The target is a bacterial PilZ domain-containing protein.

Target sequence: MDLQEIKRKYFRINIKGNDAFSIKVNNVPHELIEIGDTGIGIKLTSEDIFYTVEDKLPIELKAENQVYNFQGKVVHITPTGPEDFLCGIEFINVDKDTQTKWMNFVQSSREKVFKEE

Starting minibinder: SELEEKRREAKELYQLFEELLKAAALEKDKSLRRQKALAAFMVLQEIAKVGIEEFVEKAKAKKGTLREVVRAN

The two are predicted to dock like this:
């Protein structure tokens, strides 16, 4: 199974503008754009040009009534506009209980999206 | 060798990064300056992906200058 096929199997949920979610990366608030089983995507602007691919950073993610604390690694930064970027962050060293709870939450969120269609 | 090729690539990317950052610092038009600086930021990400420590550290050392150039009026 190649990397492109793996990426296609990990459906990401666009949650832009959903105020039930908030995130701090390295204790700095950022706009959360998407969530997935193994990571997240945040919006960067010209004010956020201090992240570098392979940076390892603490994450505090609030999703509805739960707080998740992850260690994350920046895996890509991709232009999405003239001064905007999507920054992909992969969770690392996640204990089994936290991973299961997070993946269950993400799957529940996917099901809500499908029901709206 | 693969390592020699990666080191050559990192050196070329670092030269481009410095060139863009210098061009941005000399650019009087705010919009063009920001575009050049953000292009340098993207080249920094490519340097980090190649992963040759010498060049990653050299490029990261310029992040302060990069931010100053972007924020200048």
């Amino acid at each position: 199974m190649d990397l492109q096929e793996i990426k296609r199997k990990y459906f990401r949920i666009n949650i832009k503008g959903n105020d039930a979610f908030s995130i701090k990366v390295n204790n700095v608030p950022h706009e959360l754009i998407e969530i997935g089983d193994t990571g997240i995507g945040i919006k960067l602007t010209s004010e956020d040009i201090f992240y570098t691919v392979e940076d390892k950073l603490p994450i505090e993610l609030k999703a509805e009534n739960q707080v998740y604390n992850f260690q994350g690694k920046v895996v890509h930064i991709t232009p999405t506009g003239p001064e905007d970027f999507l920054c992909g962050i992969e969770f690392i060293n996640v204990d089994k209980d936290t991973q299961t709870k997070w993946m269950n939450f993400v799957q529940s969120s996917r099901e809500k999206v499908f029901k709206e269609e | 060798s693969e390592l020699e090729e990666k080191r050559r690539e990192a050196k070329e990317l670092y030269q481009l990064f410095e060139e863009l950052l210098k061009a941005a610092a000399l650019e009087k038009d705010k919009s063009l300056r920001r575009q050049k600086a953000l292009a340098a930021f993207m080249v920094l990400q490519e340097i980090a992906k190649v992963g040759i420590e010498e060049f990653v550290e050299k490029a990261k050392a310029k992040k302060g200058t990069l931010r100053e150039v972007v924020r200048a009026n």

All structures and binding effects here are computed predictions, not measurements.

## R34E and M42G

The binder's R34 hydrogen-bonds to target S46 and forms a salt bridge with E83, while its M42 rests on target I77, P79 and F85. What do R34E and M42G do together?

The predicted effect is negative. E34 keeps the hydrogen bond but sits near the like-charged E83, and G42 only grazes F85. Charge repulsion is a plausible cause, though neither substitution is isolated.

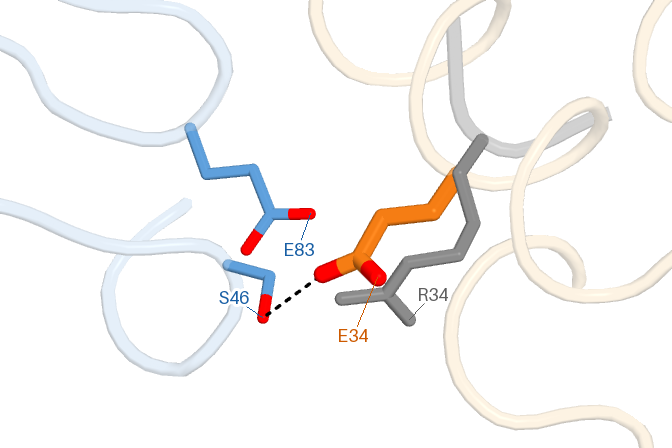
R34E near target S46 and E83, with the old side chain gray, the new one orange and target residues blue. Each close-up shows one of several predicted models, with close polar atoms joined by dashes; a bond that most other predictions lack is treated as absent in the text.

## Q45F and R71H

Binder Q45 hydrogen-bonds to the backbone of target Y51 and V53, and binder R71 pairs with target E47. How do Q45F and R71H fare?

Their predicted effect is strongly negative, with no reliable pose. Phenylalanine cannot make those hydrogen bonds and histidine is mostly uncharged, so either may be responsible.

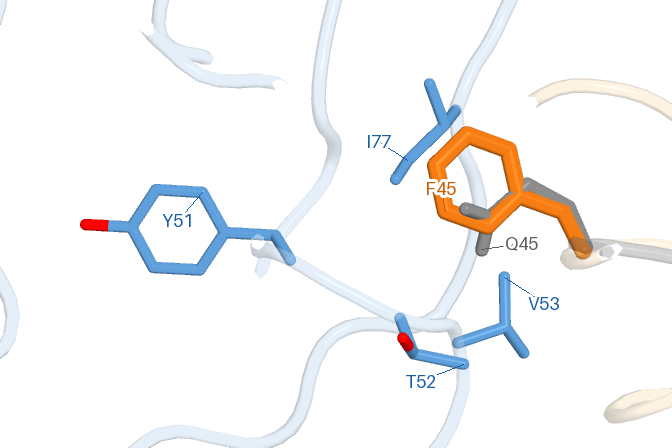
Q45F, overlaid on the earlier pose, beside target Y51, V53 and I77.

## L38Q, A48T and K63L

Binder L38 contacts target S46, E83 and F85, A48 touches target V53, and K63 hydrogen-bonds to target F50's backbone and T52. What follows from L38Q, A48T and K63L?

The binder finds no convincing placement, a strongly negative predicted effect. Polar glutamine may suit F85's ring poorly, but the three substitutions cannot be separated.

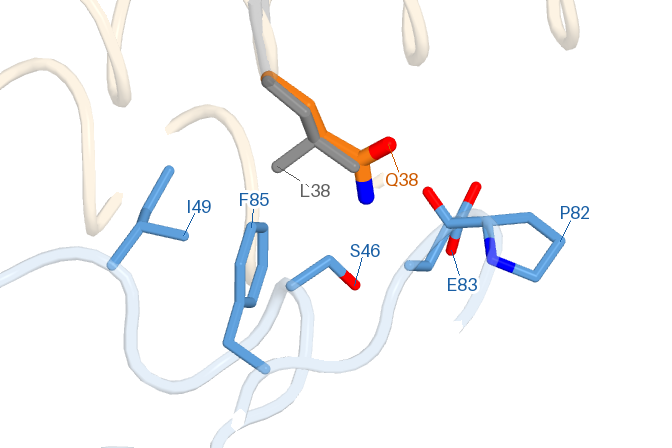
L38Q, overlaid on the earlier pose, near target S46, E83 and F85.

## L38M

What if binder L38, lying against target S46, E83 and F85, changes alone through L38M?

The predicted effect is positive, making this candidate the running best. M38 keeps all three contacts and adds target I49, probably because its longer, flexible side chain reaches further while staying hydrophobic.

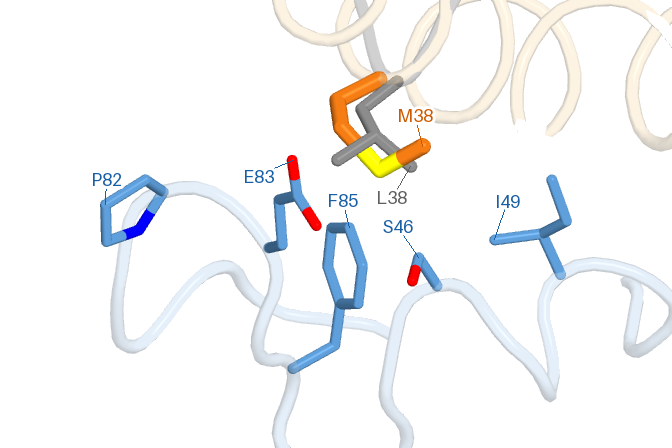
L38M among target S46, I49, E83 and F85.

## M42I

Binder M42 spans target I77, P79 and F85. How does M42I compare?

Here the predicted effect is negative. I42 retains P79 and F85 but loses I77, suggesting that the shorter, branched side chain fits this surface less well.

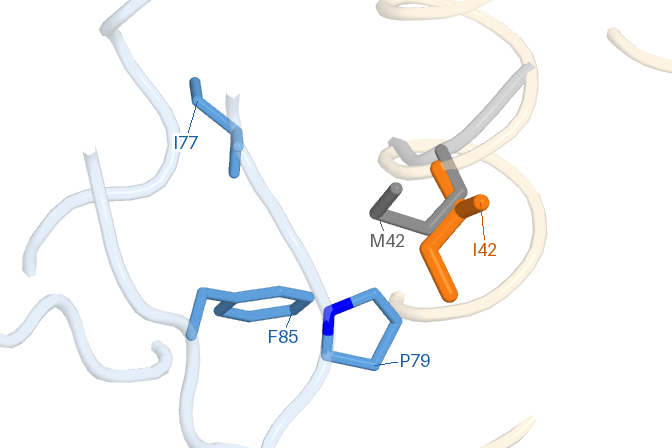
M42I beside target I77, P79 and F85.

## F41Y, M42G and K63L

Binder F41 lies on target I49, I77 and F85, M42 covers target I77, P79 and F85, and K63 bonds to target F50 and T52. What comes of F41Y, M42G and K63L?

Together they have a positive predicted effect, and all three enter the running best. Y41 loses I77 but hydrogen-bonds to target Y51's backbone, while G42 and L63 hardly touch the target. Elsewhere, binder Q35 gains target P82, and binder R67 bonds to target I49's backbone.

The tyrosine hydroxyl is an appealing explanation, although unproven. M42G and K63L both appeared in unfavorable combinations earlier, so a group's result cannot be assigned to each member.

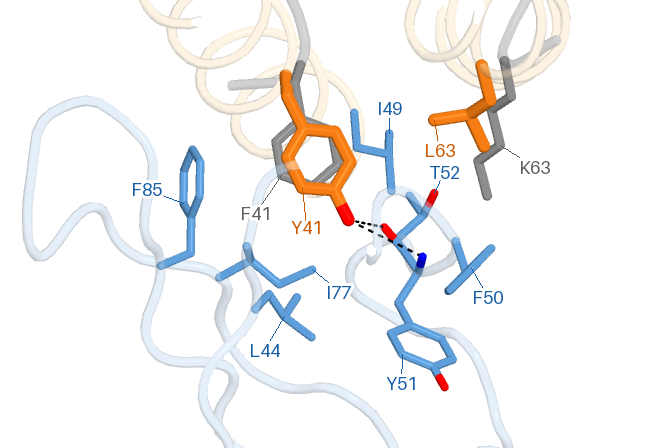
F41Y and K63L around target I49, F50, Y51 and F85.

## E57A

Binder E57, on the third helix, has no stable target contact. Does E57A matter?

The predicted effect is essentially neutral, and the running best stands. A57 makes no lasting contact either, which likely explains why.

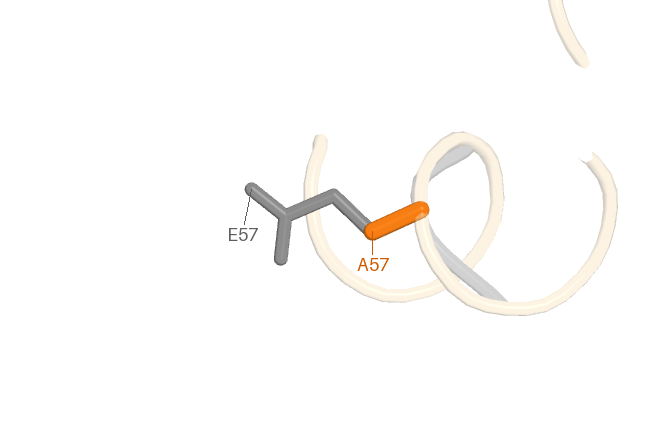
E57A, with no target residue close enough to draw.

## Y41F, L66M and R67N

Binder Y41, L66 and R67 all touch target I49, with Y41 and R67 also bonding to the target's backbone. What happens with Y41F, L66M and R67N?

No dependable pose emerges, and the predicted effect is strongly negative. Removing the hydroxyl and shortening residue 67 could cost both hydrogen bonds, though L66M may also contribute.

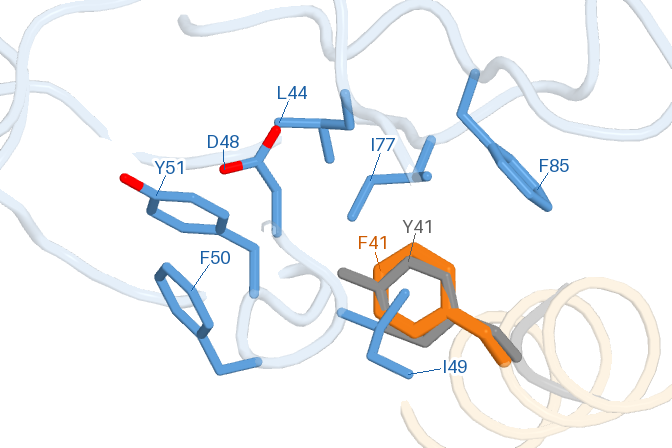
Y41F near target I49, Y51 and F85.

## A48Y and K60Y

Binder A48 brushes target T52 and V53, while binder K60 touches T52 and pairs with target D55. What do A48Y and K60Y bring?

They bring a strongly negative predicted effect and an uncertain pose. Tyrosine cannot replace lysine's charge, and two rings may crowd this loop.

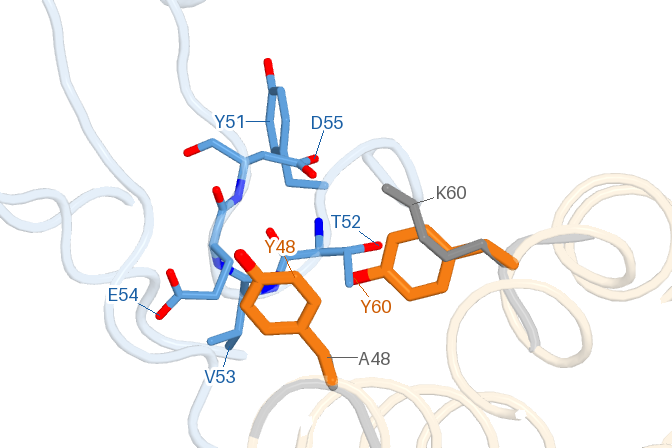
K60Y and A48Y, overlaid on the earlier pose, near target T52, V53 and D55.

## S31K, G42M and Q45R

Binder S31 grazes target E83, G42 grazes target F85, and Q45 bonds to the target's backbone. Where do S31K, G42M and Q45R lead?

The predicted effect is sharply negative, without a settled pose. Arginine lacks glutamine's hydrogen-bond acceptor, a possible cause that the other substitutions leave unconfirmed.

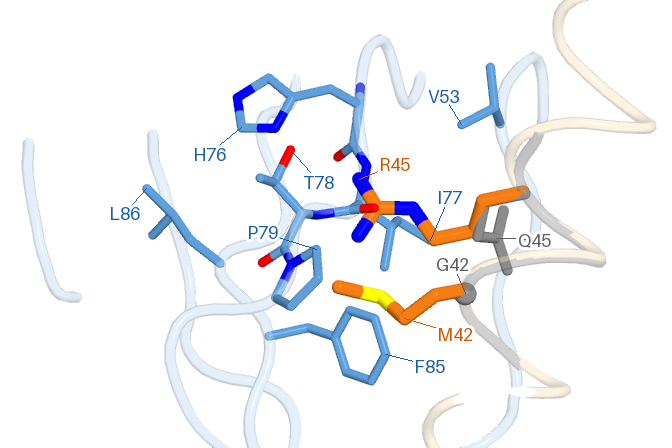
Q45R and G42M, overlaid on the earlier pose, near target V53, I77 and F85.

## S31K and Y41H

Binder S31 lies at the edge of target E83, and binder Y41 contacts target I49, F85 and Y51's backbone. What about S31K with Y41H?

This pair's predicted effect is strongly negative, and the pose is unreliable. Histidine may be too short and polar to replace tyrosine, but S31K, shared with the previous candidate, is also a suspect.

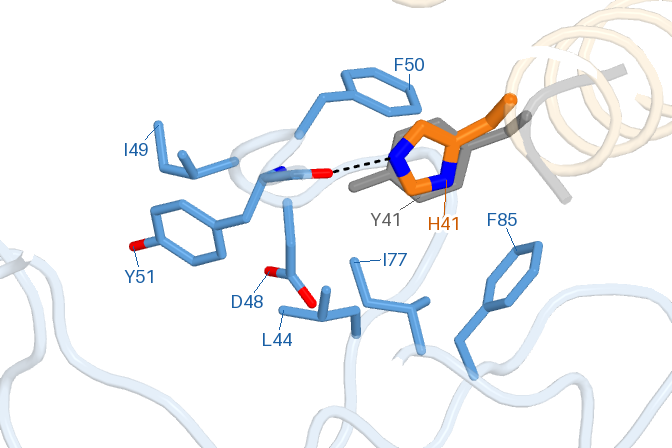
Y41H near target I49, Y51 and F85.

## L44A, Q45R and L66E

Binder L44 touches target T52, Q45 bonds to target Y51 and V53, and L66 meets target I49. How do L44A, Q45R and L66E perform?

With no trustworthy pose, the predicted effect is strongly negative. Possible causes include trimmed packing, disturbed backbone bonds and a charge beside hydrophobic I49.

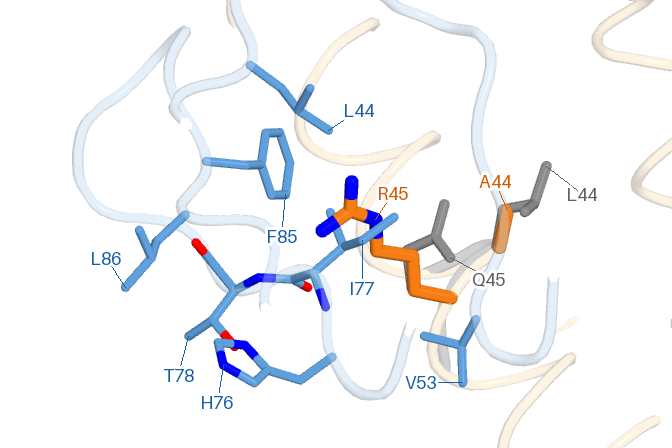
Q45R and binder L44A, overlaid on the earlier pose, near target V53, H76 and I77.

## M38L and L63F

Binder M38 contacts target S46, I49, E83 and F85, while binder L63 skims target I49, F50 and T52. What results from M38L and L63F?

The result is a strongly negative predicted effect. F63 rests on F50, but L38 and binder L66 lose I49, and binder R67 loses its backbone bond there. This loosening around I49 probably matters, with both substitutions potentially involved.

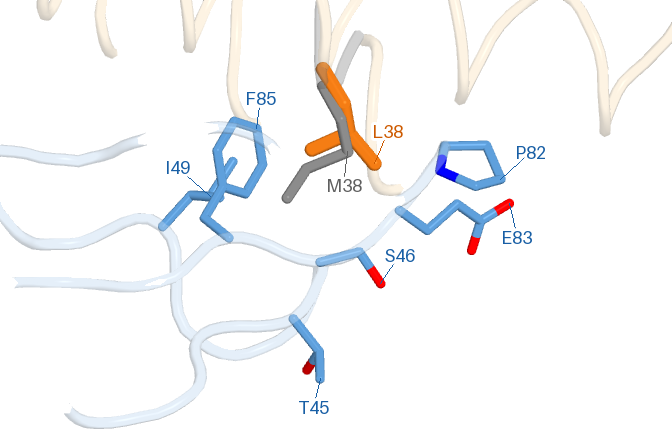
M38L among target S46, I49, E83 and F85.

## L63W

Binder L63 only lightly touches target I49, F50 and T52. What does L63W do alone?

Its predicted effect is negative. W63 lies against target F50, Y51 and T52, but binder L44, K60 and L66 lose T52, D55 and I49 respectively. The large ring may gain its contacts by displacing its neighbors.

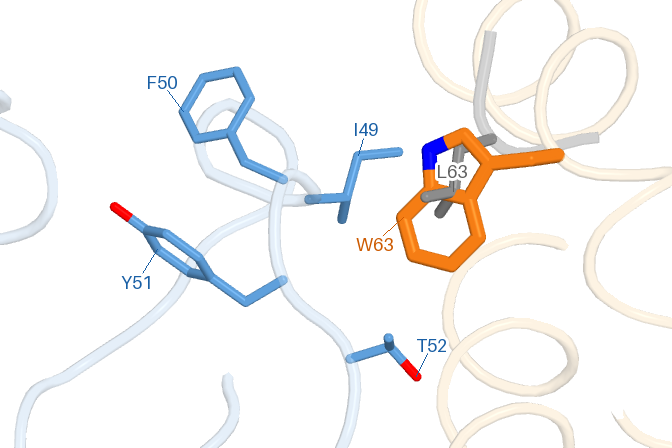
L63W beside target F50, Y51 and T52.

## I47V and V56K

Neither I47 nor V56 of the binder touches the target consistently. Do I47V and V56K change anything?

The predicted effect is positive, and both join the running best. V47 stays out of contact, while K56 reaches target E54. Binder Y41 also regains target I77, and L63 settles against target I49. Lysine beside an acidic residue plausibly helps, although no salt bridge appears and I47V could contribute.

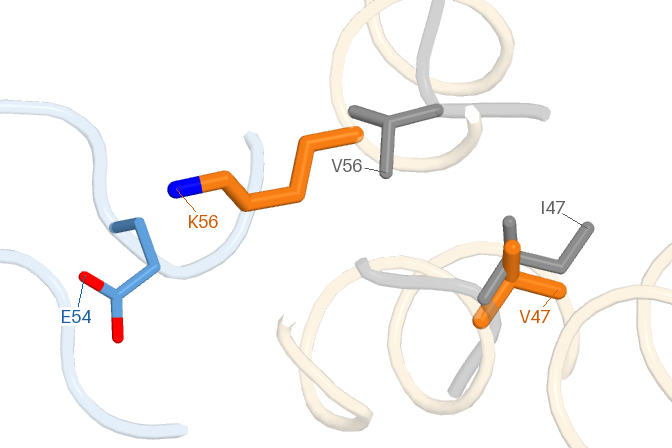
V56K and I47V, with target E54.

## Q35M and V43I

Binder Q35 contacts target P82 and E83, whereas binder V43 has no steady partner. What is the effect of Q35M and V43I?

It is predicted to be strongly negative, leaving no credible pose. Glutamine may suit this partly charged loop better, but the contacts do not explain so large a change.

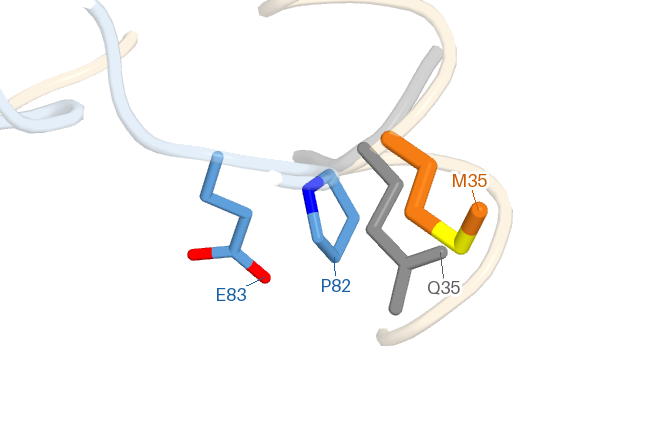
Q35M, overlaid on the earlier pose, beside target P82 and E83.

## What the target wants

The best design carries L38M, F41Y, M42G, I47V, V56K and K63L, and its predicted binding is far better than the start's.

Final sequence: SELEEKRREAKELYQLFEELLKAAALEKDKSLRRQKAMAAYGVLQEVAKVGIEEFKEKAKAKLGTLREVVRAN

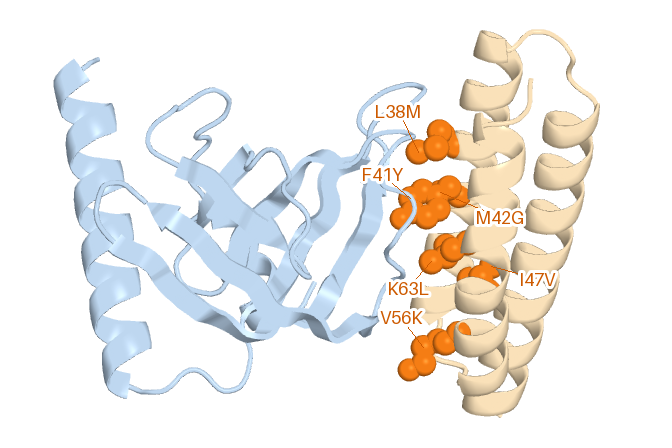
The final complex, with the target pale blue, the binder pale orange and changed side chains as orange spheres.

The predictions favor hydrophobic packing around target I49 and F85. Methionine at binder position 38 has the most direct support, joined by Y41 and, against I49, by L63, L66 and V70. They also favor designs in which binder Y41, Q45 and R67 hydrogen-bond to the target's backbone at Y51, V53 and I49.

Around this core, the favored design places binder R34 and Q35 by target E83, K56 by E54, and K60 by D55. Binder position 42 can be glycine in this setting, and 57 tolerates alanine.

The predictions discourage tryptophan at binder position 63 and isoleucine in place of methionine at 42. On evidence from combined substitutions only, they also discourage replacing Q45, phenylalanine at 63, and acidic side chains facing target E83 or I49.